Side-chain changes in a nanobody against CsgH

The binder covered a surface of β-strands and adjoining loops on CsgH, a chaperone of curli-like amyloid fiber formation from an unclassified Rhizobium. All structures were models, and all effects on binding were predicted from them rather than measured.

Target sequence: MNSRTLFGTTDDTRIKACGIAVLGTDWAEFSPFIQAADDFNGSFEIGVVKTSRSGTSQTRQTNRIHVGVFAGTQIRLDRPASVALQMKVMDETGKVVCHLAQSIELDAASNL

Starting nanobody: EVQLVESGGGLVQAGGSLRLSCVASGITVSRAILAWYRQPPGNERDWVATIAGDGSKYADSVKGRFTVSRDNAKNTLYLQMNSLEPEDTATYYCWDLKHRIWGQGTLVTVSS

Co-folded model of the target and the binder:
Amino acid sequence: MNSRTLFGTTDDTRIKACGIAVLGTDWAEFSPFIQAADDFNGSFEIGVVKTSRSGTSQTRQTNRIHVGVFAGTQIRLDRPASVALQMKVMDETGKVVCHLAQSIELDAASNL
Amino acid sequence: EVQLVESGGGLVQAGGSLRLSCVASGITVSRAILAWYRQPPGNERDWVATIAGDGSKYADSVKGRFTVSRDNAKNTLYLQMNSLEPEDTATYYCWDLKHRIWGQGTLVTVSS
Repeated sequence: MNSRTLFGTTDDTRIKACGIAVLGTDWAEFSPFIQAADDFNGSFEIGVVKTSRSGTSQTRQTNRIHVGVFAGTQIRLDRPASVALQMKVMDETGKVVCHLAQSIELDAASNL
Repeated sequence: EVQLVESGGGLVQAGGSLRLSCVASGITVSRAILAWYRQPPGNERDWVATIAGDGSKYADSVKGRFTVSRDNAKNTLYLQMNSLEPEDTATYYCWDLKHRIWGQGTLVTVSS
């Protein structure tokens, strides 16, 4: 099983870890996650731009975070593809407390 | 039902090493976002490390001394603790982010 974790950047002590887990063999499954203080409330957004032989697609997901912990809805993409990922986590004041921007390549051989 | 069971704690002299185990049931460790926390006597629980996919992140106080890992065949999470200090004395807990489930804990005592 191939798996990879893309950790977001944070310097806010309320955030212990945040990022996107990339899992699977036949499909790439992108699972956003936020591990924060128990009383944290806020929101996250994730943007995914996929480019493949069949064209370009965009997916955007926005969710509220209640009670400090979130494991987001999986985004599934077929292979091969180039994927640009953006993720932001914001607190109740709109402050960005975690961010991620990264491009990855999904190979036809499922070696991610 | 998700269960996490820690073991491997004990009494060790400063400078020593221990490996803690967390055996999981009801979840697949290779697909889970898992963490170690510790609670020193008379204090609040502190985050130690998180593992997600092929990546891990550590608290500054343990970085370079502790290593988190998994054995997917045994569905077990490990914490390798090296160069132990008296300040590492605590009850250690594993944590499953998605289900918000703690184990019962295993006590580590580091003597000077």

Residues were numbered sequentially along each chain, without an antibody scheme. Initially, the binder's CDR2 loop lay along target Ser3, Arg4, Thr5 and Phe7. Binder Tyr37 and Thr50 hydrogen-bonded to target Gln35, Ile33 in CDR1 rested against target Phe33, and CDR3 reached target Val69. This design was the first incumbent, the best so far, to which changes were applied.

Step 1. Changing threonine 50 to serine and aspartate 54 to glycine in CDR2 produced far looser predicted binding than the incumbent's. Binder Thr50 had contacted target Ala17 and Gln35, while Asp54 had lain against target Ser3 and Arg4 and hydrogen-bonded to the Thr5 backbone. The variant could not be placed reliably, and either truncation may have been responsible.

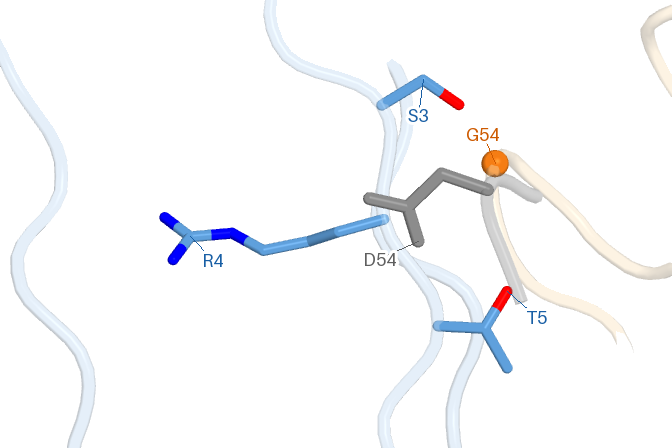
Aspartate 54 to glycine beside target Ser3, Arg4 and Thr5, with the old side chain gray, the new residue orange and the target blue. Here and below, any dashes link polar atoms that lie close in one sampled model; only those that persist from model to model count as bonds in the text.

Step 2. The outcome of alanine 52 to valine in CDR2 was a predicted gain in binding. Valine kept the backbone hydrogen bond to target Thr5 and the contact with target Phe33, and added packing against Thr5, suggesting that its extra methyl groups filled spare room. Nearby, binder Asp54 gained a backbone hydrogen bond to target Ser3, while Gly53 lost its bond to Thr5. This variant became the incumbent.

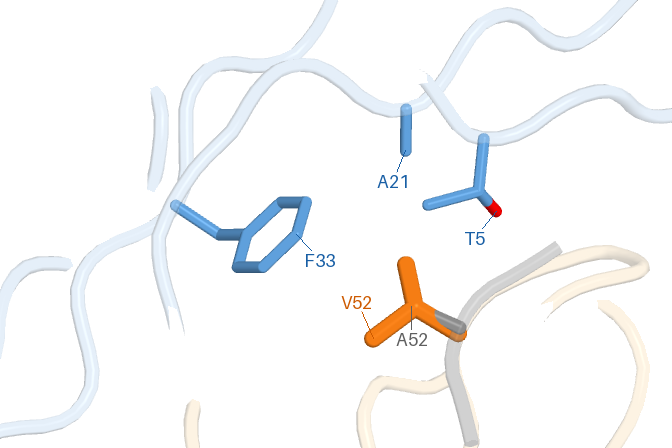
Alanine 52 to valine, with target Thr5, Ala21 and Phe33.

Step 3. The variant combining glycine 55 to isoleucine in CDR2 with leucine 97 to glycine in CDR3 was expected to bind much less strongly. Binder Gly55 had only grazed target Thr5 and Phe7, whereas Leu97 had leaned on target Gln35. No dependable complex emerged, perhaps because isoleucine strained one loop or glycine removed packing from the other.

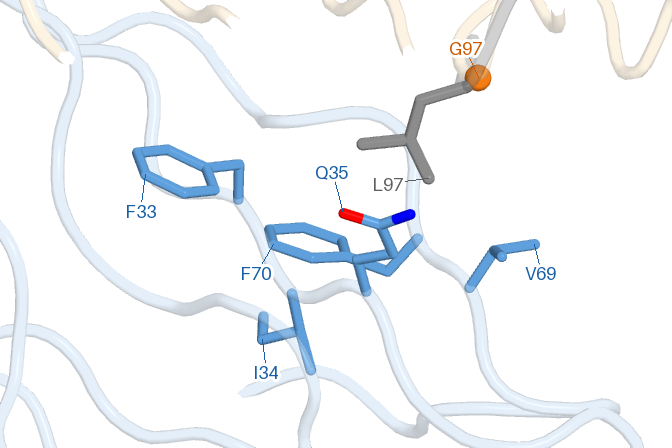
Leucine 97 to glycine, overlaid on the earlier pose, near target Gln35 and Val69.

Step 4. There was reason to expect that leucine 97 to threonine with lysine 98 to arginine, both in CDR3, made binding stronger. Thr97 retained target Gln35 and added Val69, which binder Arg100 ceased to pack against. Arg98 reached target Ala71, whereas lysine had lacked a steady partner. A smaller polar residue and a broader cation may have suited this edge, but their contributions were not separated. Both were carried forward.

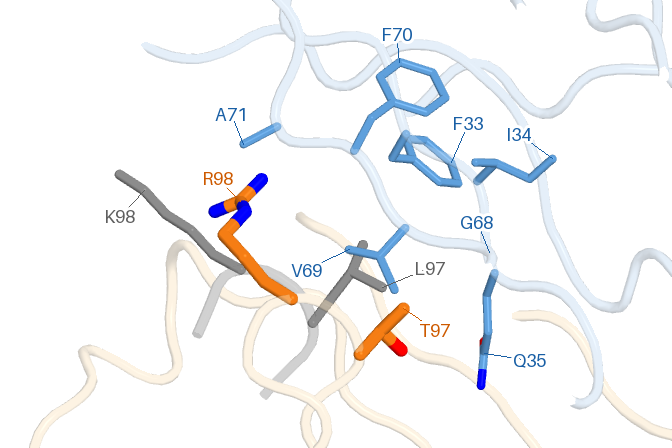
Leucine 97 to threonine and lysine 98 to arginine, with target Gln35, Val69 and Ala71.

Step 5. With alanine 35 to tyrosine in CDR1 and arginine 98 to lysine in CDR3, modelled engagement of the target fell sharply. Binder Ala35 had scarcely reached target Gln35, and Arg98 had contacted target Ala71. The variant had no convincing placement. Tyrosine may have been too bulky, although the reversion could also have contributed.

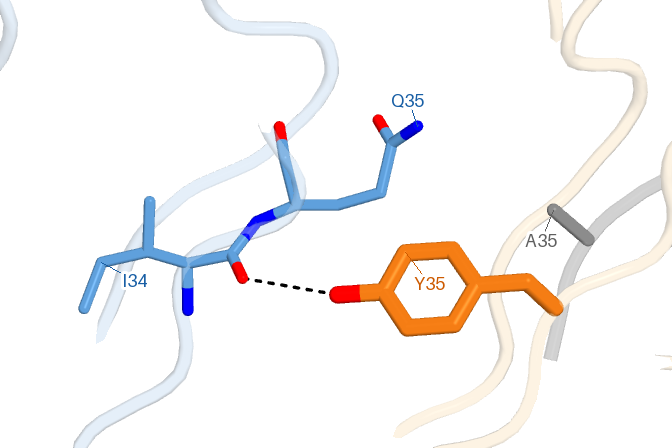
Alanine 35 to tyrosine in the binder, opposite target Ile34 and Gln35.

Step 6. Changing arginine 31 to methionine in CDR1 and lysine 57 to aspartate in CDR2 produced much looser computed binding. Binder Arg31 had made no steady contact in the incumbent, but Lys57 had lain against target Phe7 and Ala17 and hydrogen-bonded to the Lys16 backbone. Shortening that side chain and reversing its charge seemed the likelier cause, though the changes were paired and the resulting geometry was uncertain.

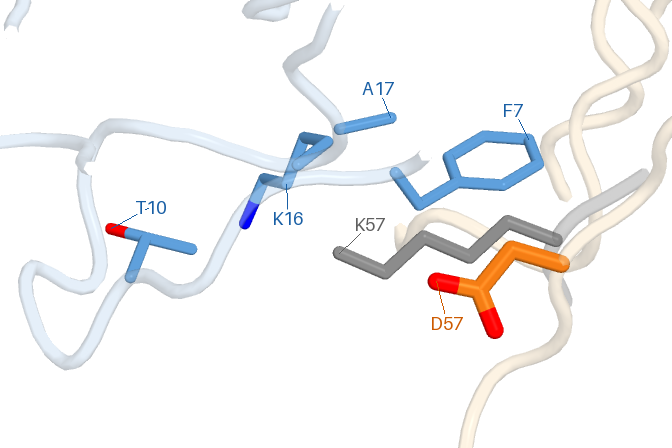
Lysine 57 to aspartate, with target Phe7, Lys16 and Ala17.

Step 7. The outcome of serine 56 to threonine in CDR2 was no real difference in predicted binding. Both residues merely brushed target Phe7, consistent with a peripheral position. Elsewhere, binder Arg31 gained a salt bridge to target Glu29 and Gly55 a backbone hydrogen bond to target Thr5, while Thr50 lost its bond to target Gln35. The incumbent was retained.

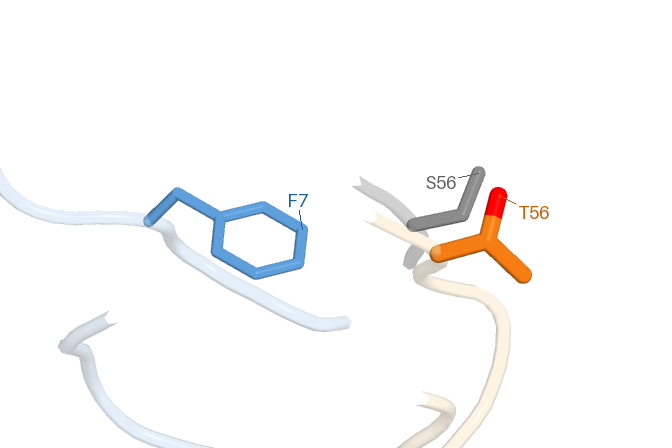
Serine 56 to threonine beside target Phe7.

Step 8. The threonine 97 to arginine variant was predicted to bind far less strongly. In CDR3, threonine had fitted against target Gln35 and Val69, whereas arginine yielded no reliable arrangement. A site that had accommodated leucine and threonine was probably ill suited to a long, charged side chain.

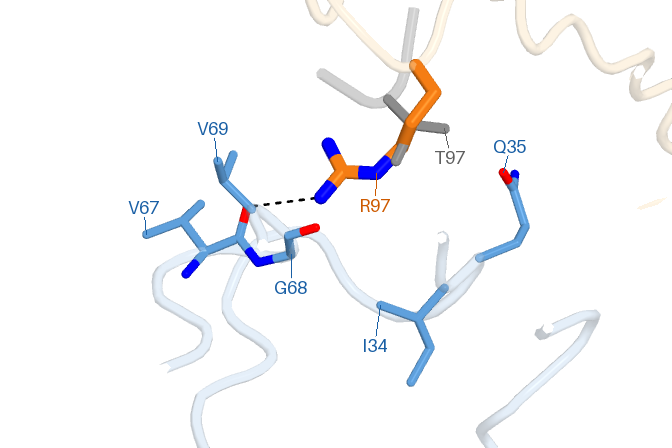
Threonine 97 to arginine, with target Gln35, Val67, Gly68 and Val69.

Step 9. The models suggested that glycine 53 to phenylalanine in CDR2 made binding much stronger. Glycine had only skimmed target Ser3 and Thr5, but the ring settled against Ser3, Ala21, Leu23 and Phe70. Binder Ile33 and Val52 also gained contact with target Phe70, and Asp54 added a hydrogen bond to target Thr5. Burial of this largely hydrophobic patch plausibly explained the gain, and the variant became the incumbent.

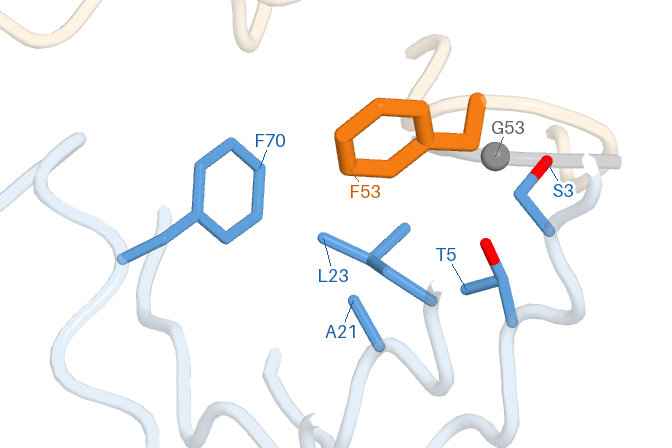
Glycine 53 to phenylalanine, with target Ser3, Ala21, Leu23 and Phe70.

Step 10. After the change of phenylalanine 53 to isoleucine, predicted engagement was greatly reduced. The ring's contacts with target Ala21, Leu23 and Phe70 gave way to an ill-defined complex. Isoleucine is also hydrophobic, so reach and shape apparently mattered.

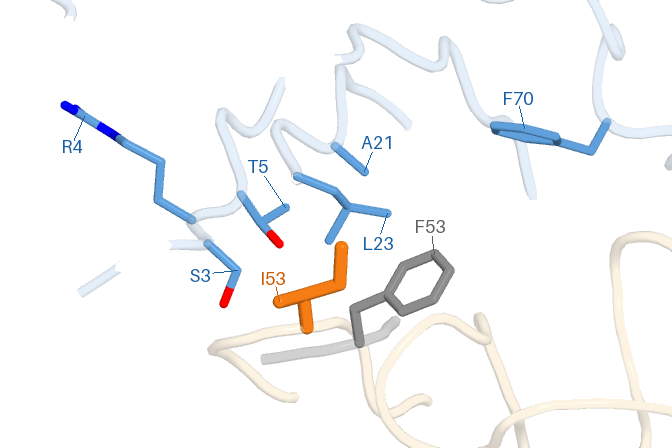
Phenylalanine 53 to isoleucine, with target Ala21, Leu23 and Phe70.

Step 11. Changing threonine 50 to aspartate and valine 52 to threonine in CDR2 produced far looser modelled binding. Binder Thr50 had touched target Ala17 and hydrogen-bonded to Gln35, while Val52 had nestled against target Thr5, Phe33 and Phe70. No trustworthy placement remained. Burying a carboxylate or setting a hydroxyl against aromatic rings could each have been costly.

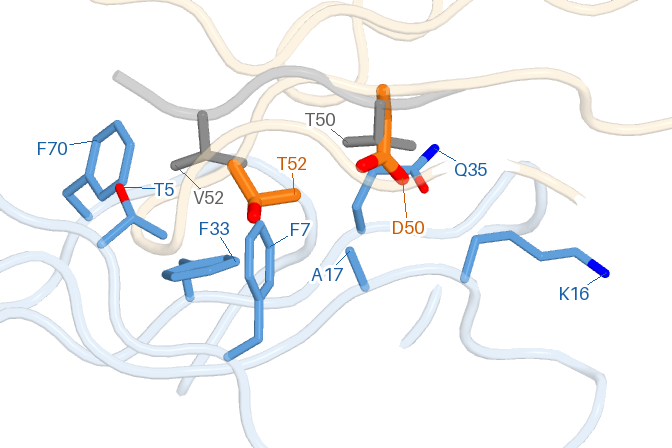
Threonine 50 to aspartate and valine 52 to threonine, overlaid on the earlier pose, near target Ala17, Phe33, Gln35 and Phe70.

Step 12. The outcome of aspartate 54 to glutamate in CDR2 was essentially unchanged predicted binding. Glutamate preserved the contact with target Arg4 and the hydrogen bonding to Thr5, which probably explained the tolerance. Added packing on Thr5 and a hydrogen bond from binder Trp95 to the target Ala36 backbone brought no evident benefit, and Asp54 stayed.

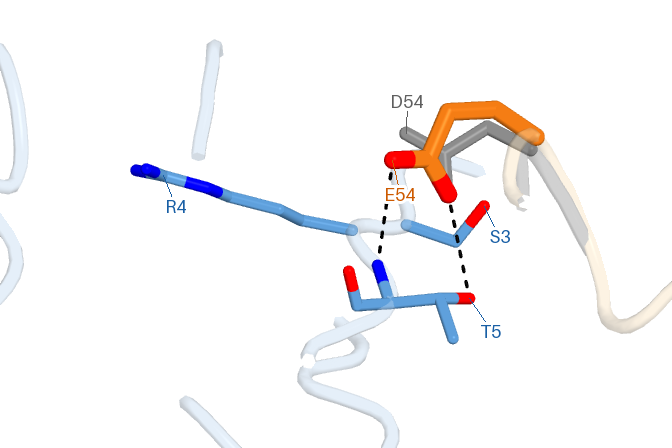
Aspartate 54 to glutamate, with target Ser3, Arg4 and Thr5.

Step 13. The CDR1 variant isoleucine 33 to histidine was expected to bind much less strongly. Isoleucine had touched target Phe33, Gln35, Gly68 and Phe70, of which histidine kept only Phe33. The binder shifted, and despite new contacts elsewhere, its Thr50 lost target Gln35 and its Tyr37 lost target Ala37. The polar ring seemed a poor match for this aromatic surface.

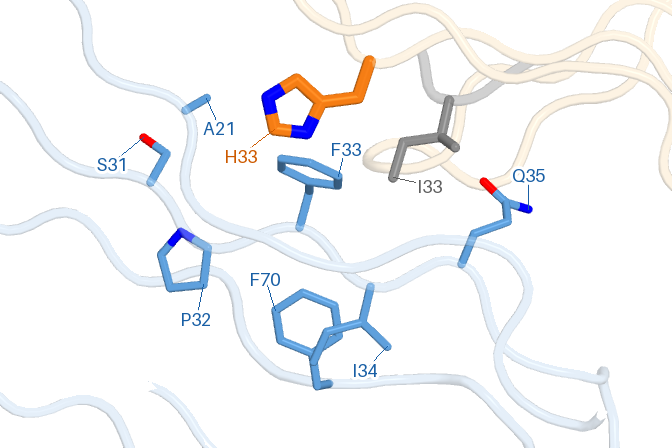
Isoleucine 33 to histidine in the binder, facing target Phe33, Gln35 and Phe70.

Step 14. There was reason to expect that lysine 57 to leucine in CDR2 made binding far weaker. Lysine had combined packing against target Phe7 and Ala17 with a hydrogen bond to the Lys16 backbone, and the variant found no well-defined position. Like aspartate earlier, leucine lacked both the reach and the amine, suggesting that one or both mattered.

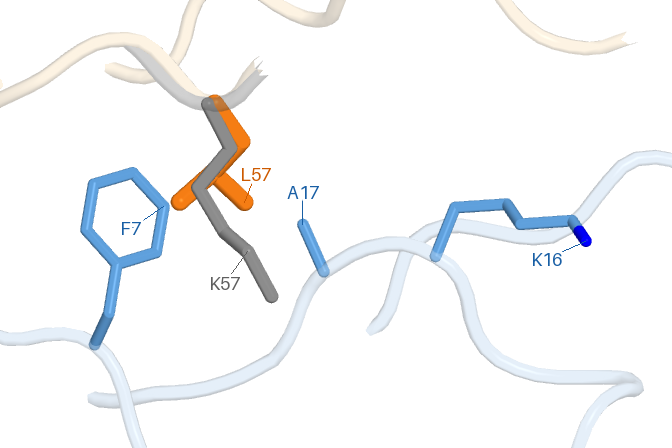
Lysine 57 to leucine, overlaid on the earlier pose, near target Phe7, Lys16 and Ala17.

Step 15. With phenylalanine 53 to valine, computed engagement dropped steeply. The binder could no longer be positioned with confidence. Valine, smaller still than isoleucine, presumably could not span target Ser3, Ala21, Leu23 and Phe70 as the ring had.

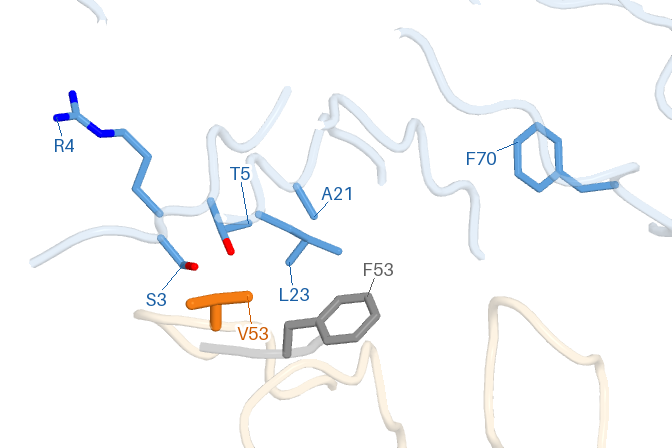
Phenylalanine 53 to valine, with target Ser3, Ala21, Leu23 and Phe70.

Step 16. Changing phenylalanine 53 to methionine in CDR2 and arginine 100 to leucine in CDR3 produced much looser predicted binding. The variant lacked both the ring over the hydrophobic patch and the positive charge beside target Asp39, and its placement was unresolved. Earlier steps implicated the ring, but a contribution from binder Arg100 could not be excluded.

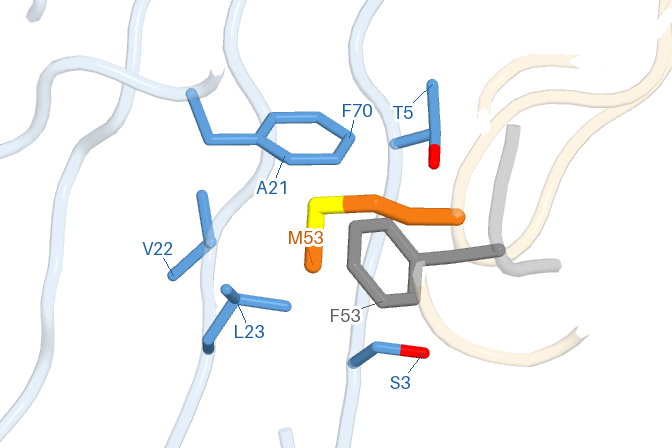
Phenylalanine 53 to methionine, overlaid on the earlier pose, near target Ala21, Leu23 and Phe70.

The best design was that of step 9, carrying Val52, Phe53, Thr97 and Arg98. Its interface was modelled with confidence, and its predicted binding far exceeded that of the start.

Final nanobody: EVQLVESGGGLVQAGGSLRLSCVASGITVSRAILAWYRQPPGNERDWVATIVFDGSKYADSVKGRFTVSRDNAKNTLYLQMNSLEPEDTATYYCWDTRHRIWGQGTLVTVSS

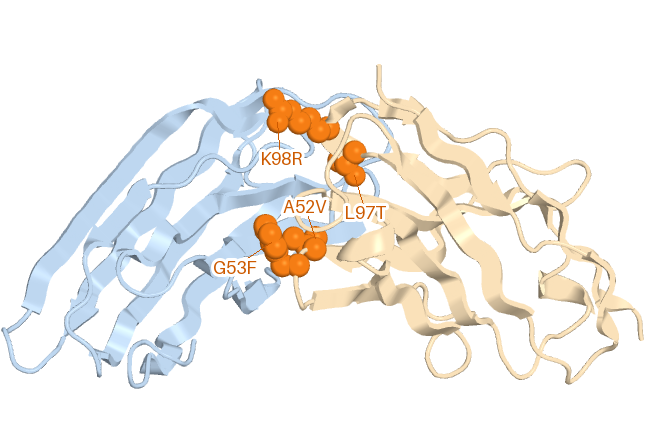
The final complex, with the target pale blue, the binder pale orange and side chains differing from the start as orange spheres.

Overall, the predictions favored a hydrophobic center: an aromatic ring at binder position 53 over target Ala21, Leu23 and Phe70, with branched nonpolar residues at binder positions 33 and 52 against target Phe33 and Phe70. Around it they favored hydrogen bonding, from Tyr37 and Thr50 to target Gln35, from either acidic residue at 54 to target Thr5, and from Lys57 to the target Lys16 backbone. In CDR3, Thr97 and Arg98 were favored as a pair, ending beside target Val67 to Val69. The clearest choices to avoid were isoleucine or valine at binder position 53, histidine at 33, leucine at 57 and arginine at 97. Bulk at 35 or 55, serine or aspartate at 50, threonine at 52 and glycine at 54 or 97 also appeared unfavorable, but were tried only alongside other changes.